# Minibinder design against the ribonuclease VapC

The target is a bacterial ribonuclease, VapC.

Target sequence: MAHARLRCSASASRTGQSRANHPRRPRRGPGRVSLYVDSSALLKRYIDEPGSAAAVEWLESDSDLITGRHTLVEVRRNLARLLRAPELARVKRAFGADLGSFGIVELDAATCELAATIAETSRVRSLDALHLGAAHRVGGSAIGFLTFDLLQAQAARALGFSVVGA

Starting binder sequence: QLTRLEKLKLAKKALEEGKAKGSVVENGGIVYLLVAWRDDKGNYKALSLNYTKEEFEKFSKEDQEAINELIKLIKEIKAKQ

Predicted structure:
């Protein structure tokens, strides 16, 4: 049986970083940049795997962190598949707290329409297209995109994001 | 690398040639414009923009005209589907 190596999360929450119902616009305030984080990159904070050190470094930077609503589902599913009680319960609480400090892009009709165009034209999977569509809602040309997946990185670069991780 | 106007022109050409997919969505006072295609070498390319009305008014006249033409084309293509 393969066991995932637990990675202890050190979350430094920044309260009040976003209003939950509105996609973020270009960087506000001096020195702050927005960083969209895909689900597999965020998972690396909780599960020790290749790229975890780099992922944590980016996640602890002075960036405004943003992700799509479906990241909740993707990360929770992987944690449940990889961890057992009592570790699962503790890591789920840490993830929930961390996600509370993210700007969240909802998967509304606009996000899904943009994602559909990406899915029709790129080789990324549907959930990956939803991340790219969500990121497009935030700031199309001015935000970072954290991913360690080469195909996702390729699509993100073509869409004009500043890709980190890959 | 390419200017915005150059990307707008490439996106329009890709749509005219049937090589591209495009979408335009308005939500919360923001226009989201996306056109994606593969170039002759097989590389994935896109024009992606979002803007408020105030931001659009600050774009160059050439950019504004190219954006309006692109949106019209996207809507015409979708109307025929």
């Amino acid at each position: 049986m393969a066991h995932a190596r637990l990675r202890c999360s050190a979350s430094a929450s920044r309260t009040g970083q976003s209003r939950a119902n509105h996609p973020r616009r270009p960087r506000r305030g001096p020195g702050r940049v927005s960083l969209y984080v895909d689900s597999s990159a965020l998972l690396k904070r909780y599960i020790d795997e290749p790229g975890s050190a780099a992922a944590v470094e980016w996640l602890e930077s002075d960036s405004d962190l943003i992700t799509g609503r479906h990241t909740l589902v993707e990360v929770r599913r992987n944690l449940a598949r990889l961890l057992r009680a009592p570790e699962l319960a503790r890591v789920k609480r840490a993830f929930g707290a961390d996600l509370g400090s993210f700007g969240i892009v909802e998967l509304d009709a606009a996000t899904c329409e943009l994602a559909a165009t990406i899915a029709e034209t790129s080789r990324v999977r549907s959930l990956d297209a939803l991340h790219l569509g969500a990121a497009h809602r935030v700031g199309g040309s001015a935000i970072g995109f954290l991913t360690f997946d080469l195909l996702q990185a390729q699509a993100a670069r073509a869409l004009g994001f500043s890709v980190v991780g890959a | 690398q390419l200017t915005r106007l150059e990307k707008l022109k490439l996106a329009k050409k890709a749509l005219e040639e049937g090589k591209a997919k495009g979408s335009v969505v308005e939500n919360g006072g923001i226009v989201y414009l996306l056109v994606a295609w593969r170039d002759d070498k097989g590389n994935y390319k896109a024009l992606s923009l979002n803007y408020t009305k105030e931001e659009f008014e600050k774009f160059s006249k050439e950019d504004q005209e190219a954006i309006n033409e692109l949106i019209k084309l996207i809507k015409e293509i979708k109307a025929k589907q």

All structures and binding outcomes described here come from computation, and none has been measured.

## Binder strands 2 and 3

The Y44T mutant has a large negative predicted effect on binding. In the starting binder, Tyr44 on strand 3 lies against target residues Thr121, Ser122, Ala155 and Ala158, and hydrogen bonds to Thr121. Threonine keeps only the contact with Ala158, although binder Lys21 now touches target Glu120. The likely problem is reach: threonine has a hydroxyl too, but is too short to cover the surface that the ring spans. The starting design remains the parent sequence, against which mutants are compared.

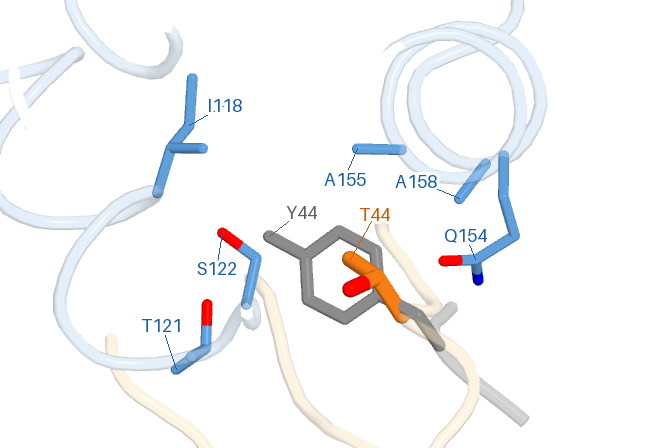
Y44T beside target Thr121, Ser122, Ala155 and Ala158, with the old side chain in gray, the new one in orange and target residues in blue. Throughout, dashed lines are the polar contacts of just the one model drawn; the text counts only contacts that most of the models share.

For I30G, L34V, K45L and N50V together, the predicted effect is negative, and the parent sequence stays. Binder Leu34, on strand 2, rests on target Leu114, Thr117 and Ile118, whereas the shorter valine touches His136 instead. On strand 3, Asn50 gives up a hydrogen bond to the backbone of target His136, and its replacement makes nonpolar contact with His136, Gly139 and Gly140. Binder position 30 stays clear of the target, and position 45 only grazes it with either side chain. Lost packing at 34 and the lost bond at 50 are both plausible causes, but this mutant cannot separate them.

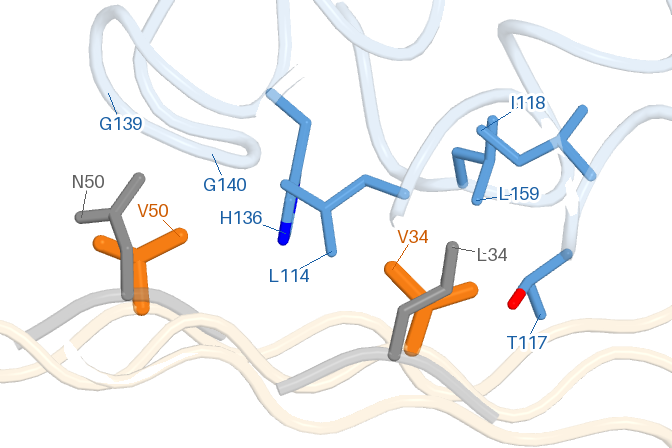
L34V and N50V among target Leu114, Thr117, Ile118, His136, Gly139 and Gly140.

L49E leaves predicted binding about the same and is not carried forward. Leucine and glutamate at this strand 3 position both make only glancing contact with target His136, which may be why a new charge is tolerated. Elsewhere, binder Ser23 gains a hydrogen bond to target Glu113, with no evident benefit.

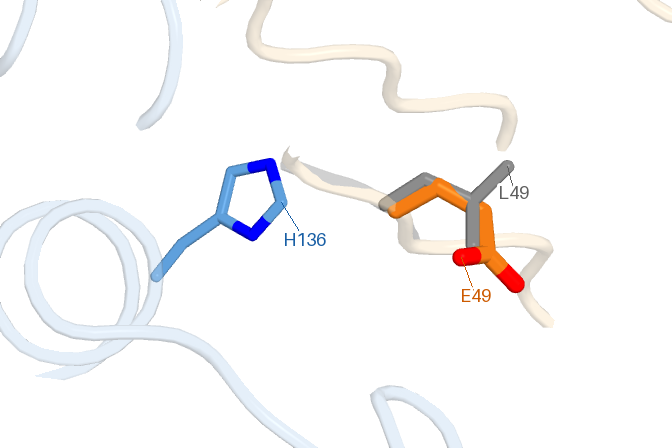
L49E next to target His136.

## Binder strands 1 and 3

Combining G22Y, S23R, V25L and A46V has a strongly negative predicted effect. The model can no longer place the binder reliably, so only the old contacts are informative. On strand 1 of the parent sequence, Gly22 skims target Thr117, Ser23 touches Glu113 and hydrogen bonds to Thr117, and Val25 sits against Ala110 and Glu113. Binder Ala46, on strand 3, meets target Leu159. Every replacement is larger than the original, so crowding is a reasonable guess, though no single mutation can be blamed.

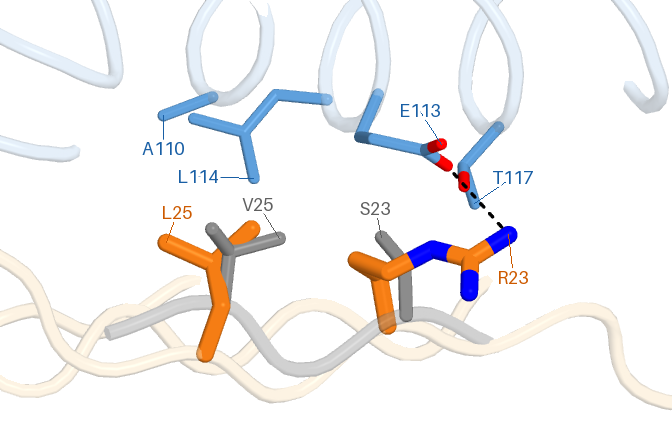
S23R and V25L facing target Ala110, Glu113, Leu114 and Thr117.

The mutant with S23V, V25S, A46F and L49F also has a large negative predicted effect, again without a trustworthy binding arrangement. Valine at binder position 23 cannot make the serine's hydrogen bond to target Thr117, and serine at 25 offers less nonpolar surface to target Ala110 and Glu113. Phenylalanine adds bulk at 46, opposite target Leu159, and at 49, near His136. Any of these could contribute. Neither this set of mutations nor the previous one is kept.

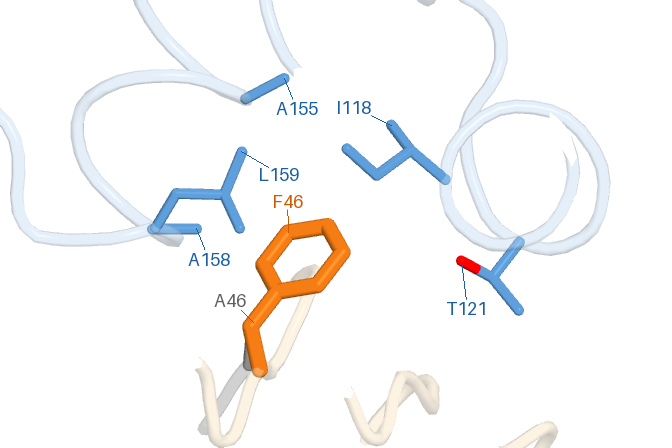
A46F with target Ile118, Thr121, Ala155, Ala158 and Leu159.

With K21N, K45M, S48L and Y51K, the predicted effect is strongly negative, so the parent sequence is unchanged. Binder Lys21 lies against target Thr121, while asparagine hydrogen bonds to that residue and touches Glu120. Binder Ser48 contacts target Leu159, and leucine reaches His136 as well. Neither Met45 nor Lys51 of the binder engages the target consistently. Binder Ser23 and Tyr32 also gain contacts, but Tyr44 loses its hydrogen bond to target Thr121. These modest shifts do not readily explain so large a drop.

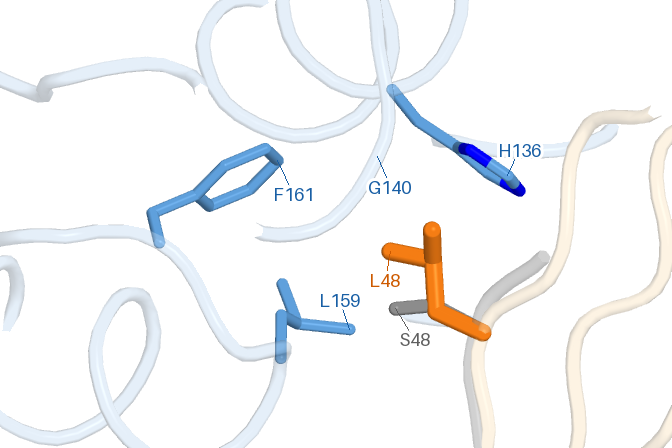
S48L near target His136, Gly140, Leu159 and Phe161.

## Binder strand 2 and its neighbours

The predicted effect of Y32F is negative. Binder Tyr32 lies against target Leu114 and Arg137 and hydrogen bonds to Arg137. Phenylalanine preserves the packing and extends it to His136, but has no hydroxyl and loses the bond. Binder Val25 and Asn27 pick up contacts with target Leu114 and Arg137, respectively, without making up the difference. This suggests that a polar group on the ring is useful beside the arginine, and tyrosine stays.

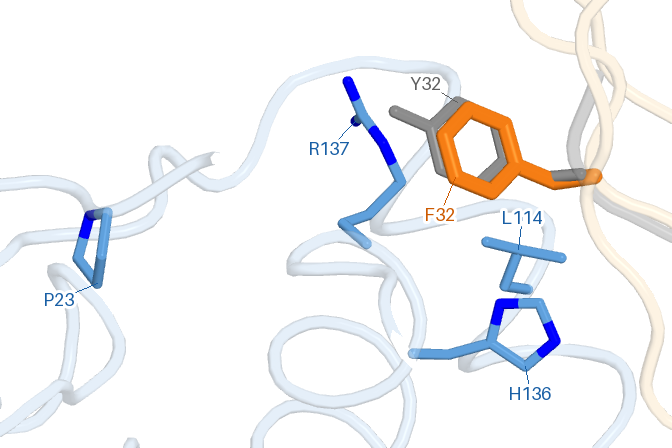
Y32F beside target Leu114, His136 and Arg137.

A36G has a positive predicted effect and becomes the parent sequence. The methyl group of binder Ala36 presses against target Thr121, whereas glycine hardly reaches it. Meanwhile, binder Lys21 gains contact with target Glu120, and Tyr32 with His136. Glycine is usually unfavorable in a strand, but removing the methyl may let the binder's sheet settle more comfortably against the target helix that carries Thr121.

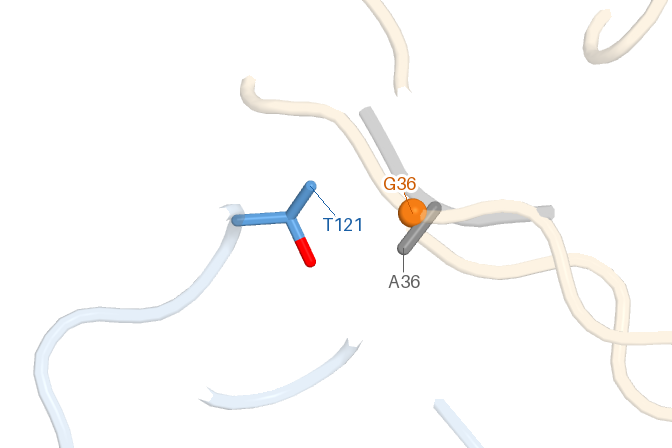
A36G opposite target Thr121.

Together, K7Q, Y32H, G36S and Y44F are about neutral for predicted binding, and the A36G design remains the parent sequence. Binder position 7, in helix 1, is away from the interface. Histidine at 32 keeps the contacts with target Leu114, His136 and Arg137, but not the tyrosine's hydrogen bond to the Arg137 backbone. Serine at 36 hydrogen bonds to target Thr121 and the backbone of Thr117. Phenylalanine at 44 loses the bond to Thr121 and adds contact with target Leu159. Gains and losses may be cancelling, so the result does not show that each mutation is harmless.

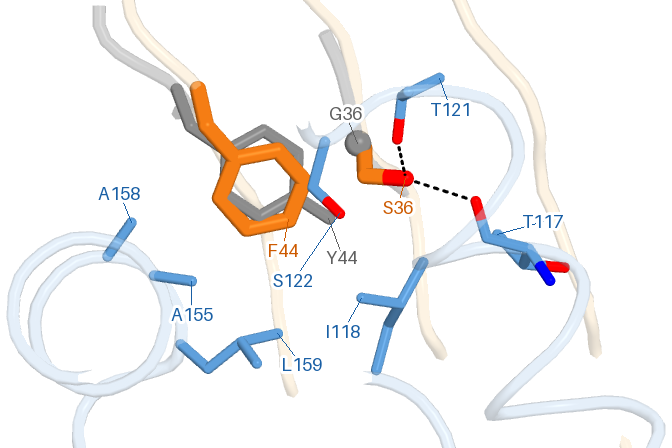
Y44F and G36S with target Thr117, Thr121, Ser122, Ala155, Ala158 and Leu159.

W37L gives a negative predicted effect and is dropped. Both side chains have only marginal contact with target Thr121, and the changes appear at other positions. Binder Tyr44 loses its hydrogen bond to Thr121, and Ser48 loses both a hydrogen bond to target His136 and its contact with Leu159. In exchange, Tyr44 reaches Leu159 and binder Arg38 bonds to the backbone of target Ser122. The tryptophan may support the binder's own fold and so help position the residues that face the target.

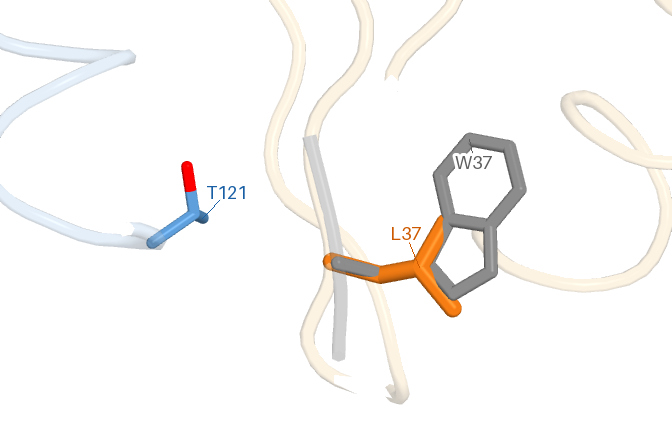
W37L near target Thr121.

For L33K, the predicted effect is also negative, and leucine is retained. Binder Leu33 only brushes target His136 in the parent sequence, while the mutant forms a backbone hydrogen bond to it, an interaction that does not use the lysine side chain. Binder Leu34 gains contact with target Leu159, and Arg38 loses its hydrogen bond to the Thr121 backbone. The contacts give no clear explanation. One possibility is that a charged residue disturbs nonpolar packing within the binder.

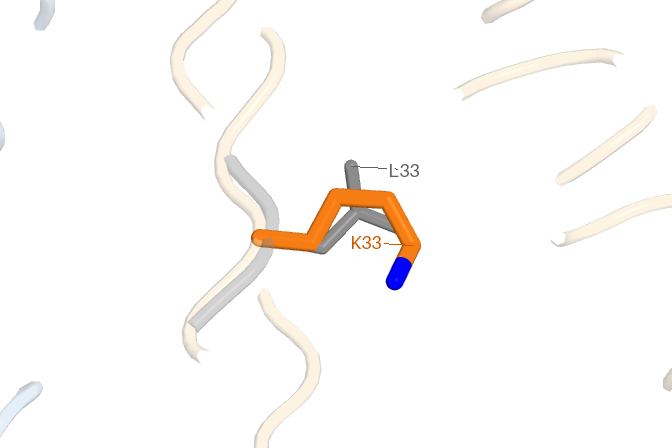
L33K on the binder, with no target residue close enough to be drawn.

## The target surface around Thr121 and Leu159

On its own, Y44F has a positive predicted effect, and it joins A36G in the parent sequence. The ring still covers target Thr121, Ser122, Ala155 and Ala158, and now touches Leu159 too. The hydrogen bond to Thr121 disappears, while binder Arg38 gains one to the backbone of target Ser122. Considered alongside Y44T, this suggests that the ring matters more than the hydroxyl on this largely nonpolar patch. It also hints that the companion mutations offset this gain in the earlier mutant containing Y44F.

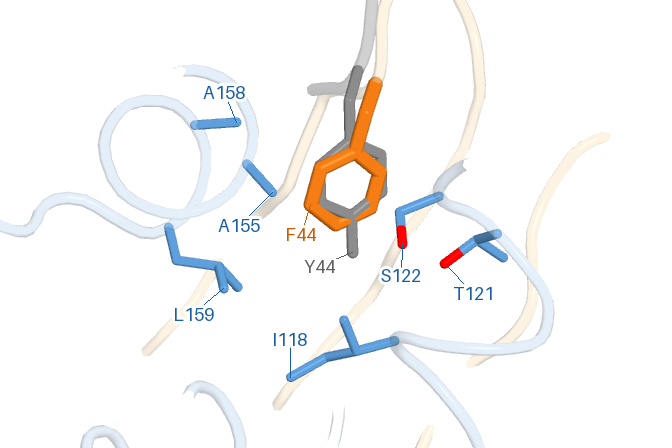
Y44F against target Thr121, Ser122, Ala155, Ala158 and Leu159.

F44K produces a large negative predicted effect, and phenylalanine stays. With lysine here, the model finds no dependable placement for the binder. The mutation replaces the flat ring covering target Thr121, Ser122, Ala155, Ala158 and Leu159 with a flexible, charged chain. Burying that charge would probably be costly, and target Arg123 carries the same charge nearby. Like the threonine result, this points to a need for broad nonpolar surface at binder position 44.

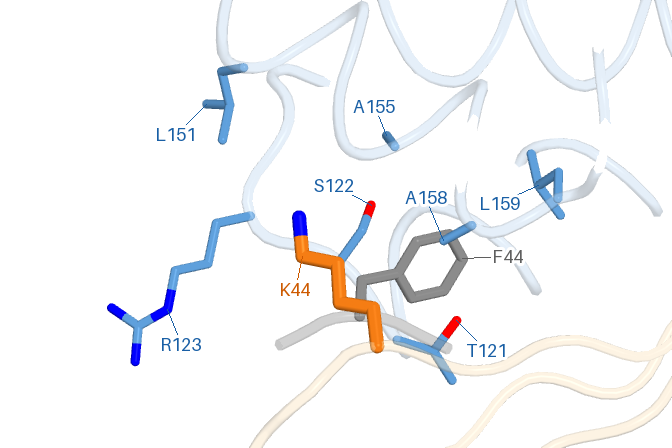
F44K among target Thr121, Ser122, Arg123, Ala155, Ala158 and Leu159.

## Target loops and adjoining helices

The E55W mutant is negative in its predicted effect and is not adopted. Binder Glu55, on helix 2, forms a salt bridge with Arg25 in a target loop. Tryptophan cannot supply the negative charge and finds no lasting contact of its own. Binder Tyr32 also loses touch with target His136. The charge pair appears to be worth more here than a large hydrophobic side chain.

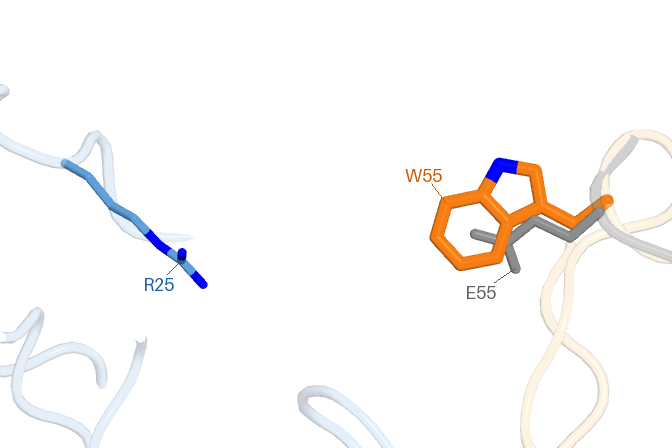
E55W near target Arg25.

A46F alone has a strongly negative predicted effect, so alanine is kept. Binder Ala46 touches just Leu159 on the target, whereas phenylalanine reaches Ile118, Thr121, Ala158 and Leu159. The surrounding interface shifts, however. Binder Phe44 picks up target Leu151 and Gln154, while Lys21 loses contact with Thr121, Ser23 loses its hydrogen bond to Glu113, and Tyr32 leaves His136. The ring probably acts as a wedge, adding local contacts while displacing the sheet. That fits both earlier mutants that enlarge position 46, although other mutations accompany it there.

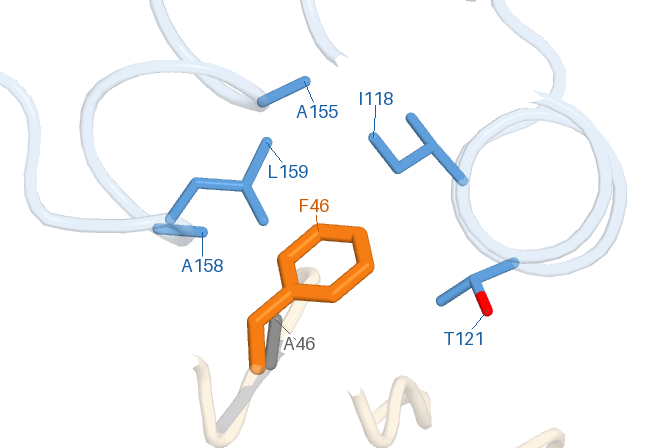
A46F beside target Ile118, Thr121, Ala158 and Leu159.

For A14L, N27D, I30A and R38Q together, the predicted effect is positive, and this mutant becomes the parent sequence. Binder Asn27 hydrogen bonds to target Arg137, and aspartate turns that into a salt bridge, though it also sits near the negatively charged Asp108. Binder Arg38 lies against the like-charged target Arg123. Glutamine removes that pairing and keeps the hydrogen bond to the Thr121 backbone, while giving up the one to Ser122. Binder position 14 is off the interface, and position 30 only grazes target Arg25 before and after.

Elsewhere, binder Val25 gains contact with target Leu114, Ala46 loses contact with Leu159, and Ser23 and Tyr32 lose their hydrogen bonds to Glu113 and Arg137, respectively. Better charge matching is a plausible source of the improvement, but none of these mutations is tested alone.

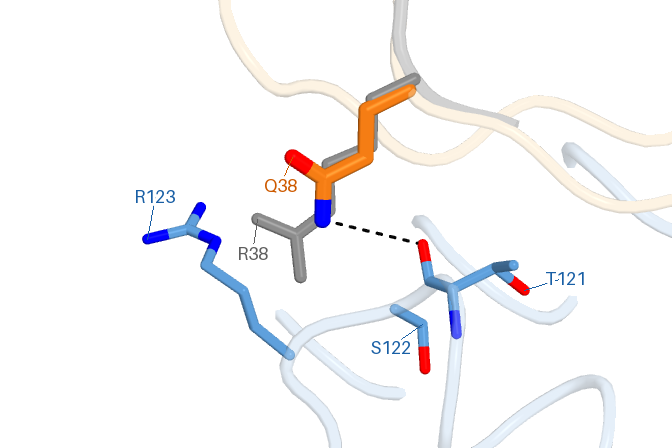
R38Q beside target Thr121, Ser122 and Arg123.

## The resulting complex

The best design overall carries A14L, N27D, I30A, A36G, R38Q and Y44F. Its predicted binding is much better than that of the starting binder, and its interface is modelled with confidence.

Final binder sequence: QLTRLEKLKLAKKLLEEGKAKGSVVEDGGAVYLLVGWQDDKGNFKALSLNYTKEEFEKFSKEDQEAINELIKLIKEIKAKQ

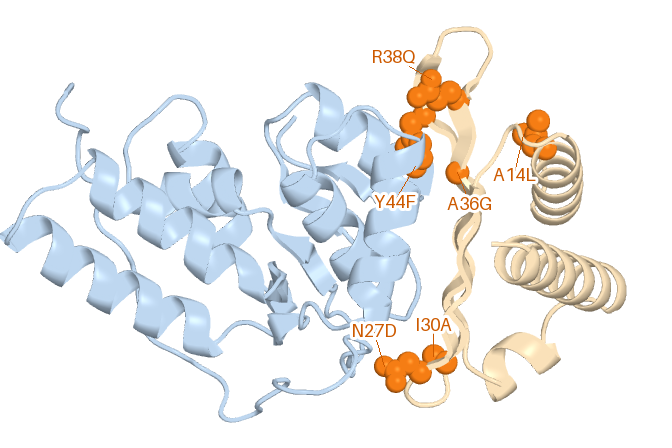
The whole final complex, with the target in pale blue, the binder in pale orange and side chains that differ from the start as orange spheres.

## What VapC wants from a binder

The predictions favor a sheet that lies close against the target's helices, with large nonpolar side chains only where there is room. The clearest preference is at binder position 44, over target Thr121, Ser122, Ala155, Ala158 and Leu159. Phenylalanine does best there, ahead of tyrosine, while threonine and lysine do very poorly. Nearby positions favor small residues, with glycine preferred to alanine at 36 and alanine to phenylalanine at 46. Binder Ser23, Val25 and Leu34 cover the target helix from Ala110 to Ile118, and are reasonable to keep, although they are changed only in combination.

Around target His136 and Arg137, the predictions favor tyrosine over phenylalanine at binder position 32, even though its hydrogen bond is absent from the final model. Binder Ser48 and Asn50 supply hydrogen bonds to His136. Among the charged contacts, an acidic residue at 55 is favored opposite target Arg25. The best design also pairs Asp27 with target Arg137, pairs Lys78 with target Glu113, and puts neutral Gln38 near target Arg123, though these are not tested individually.

The predictions argue against bulk at 46, a short or charged side chain at 44, and loss of the charge at 55. They also favor keeping binder Leu33 and Trp37, whose side chains may matter for the fold despite having little contact with the target.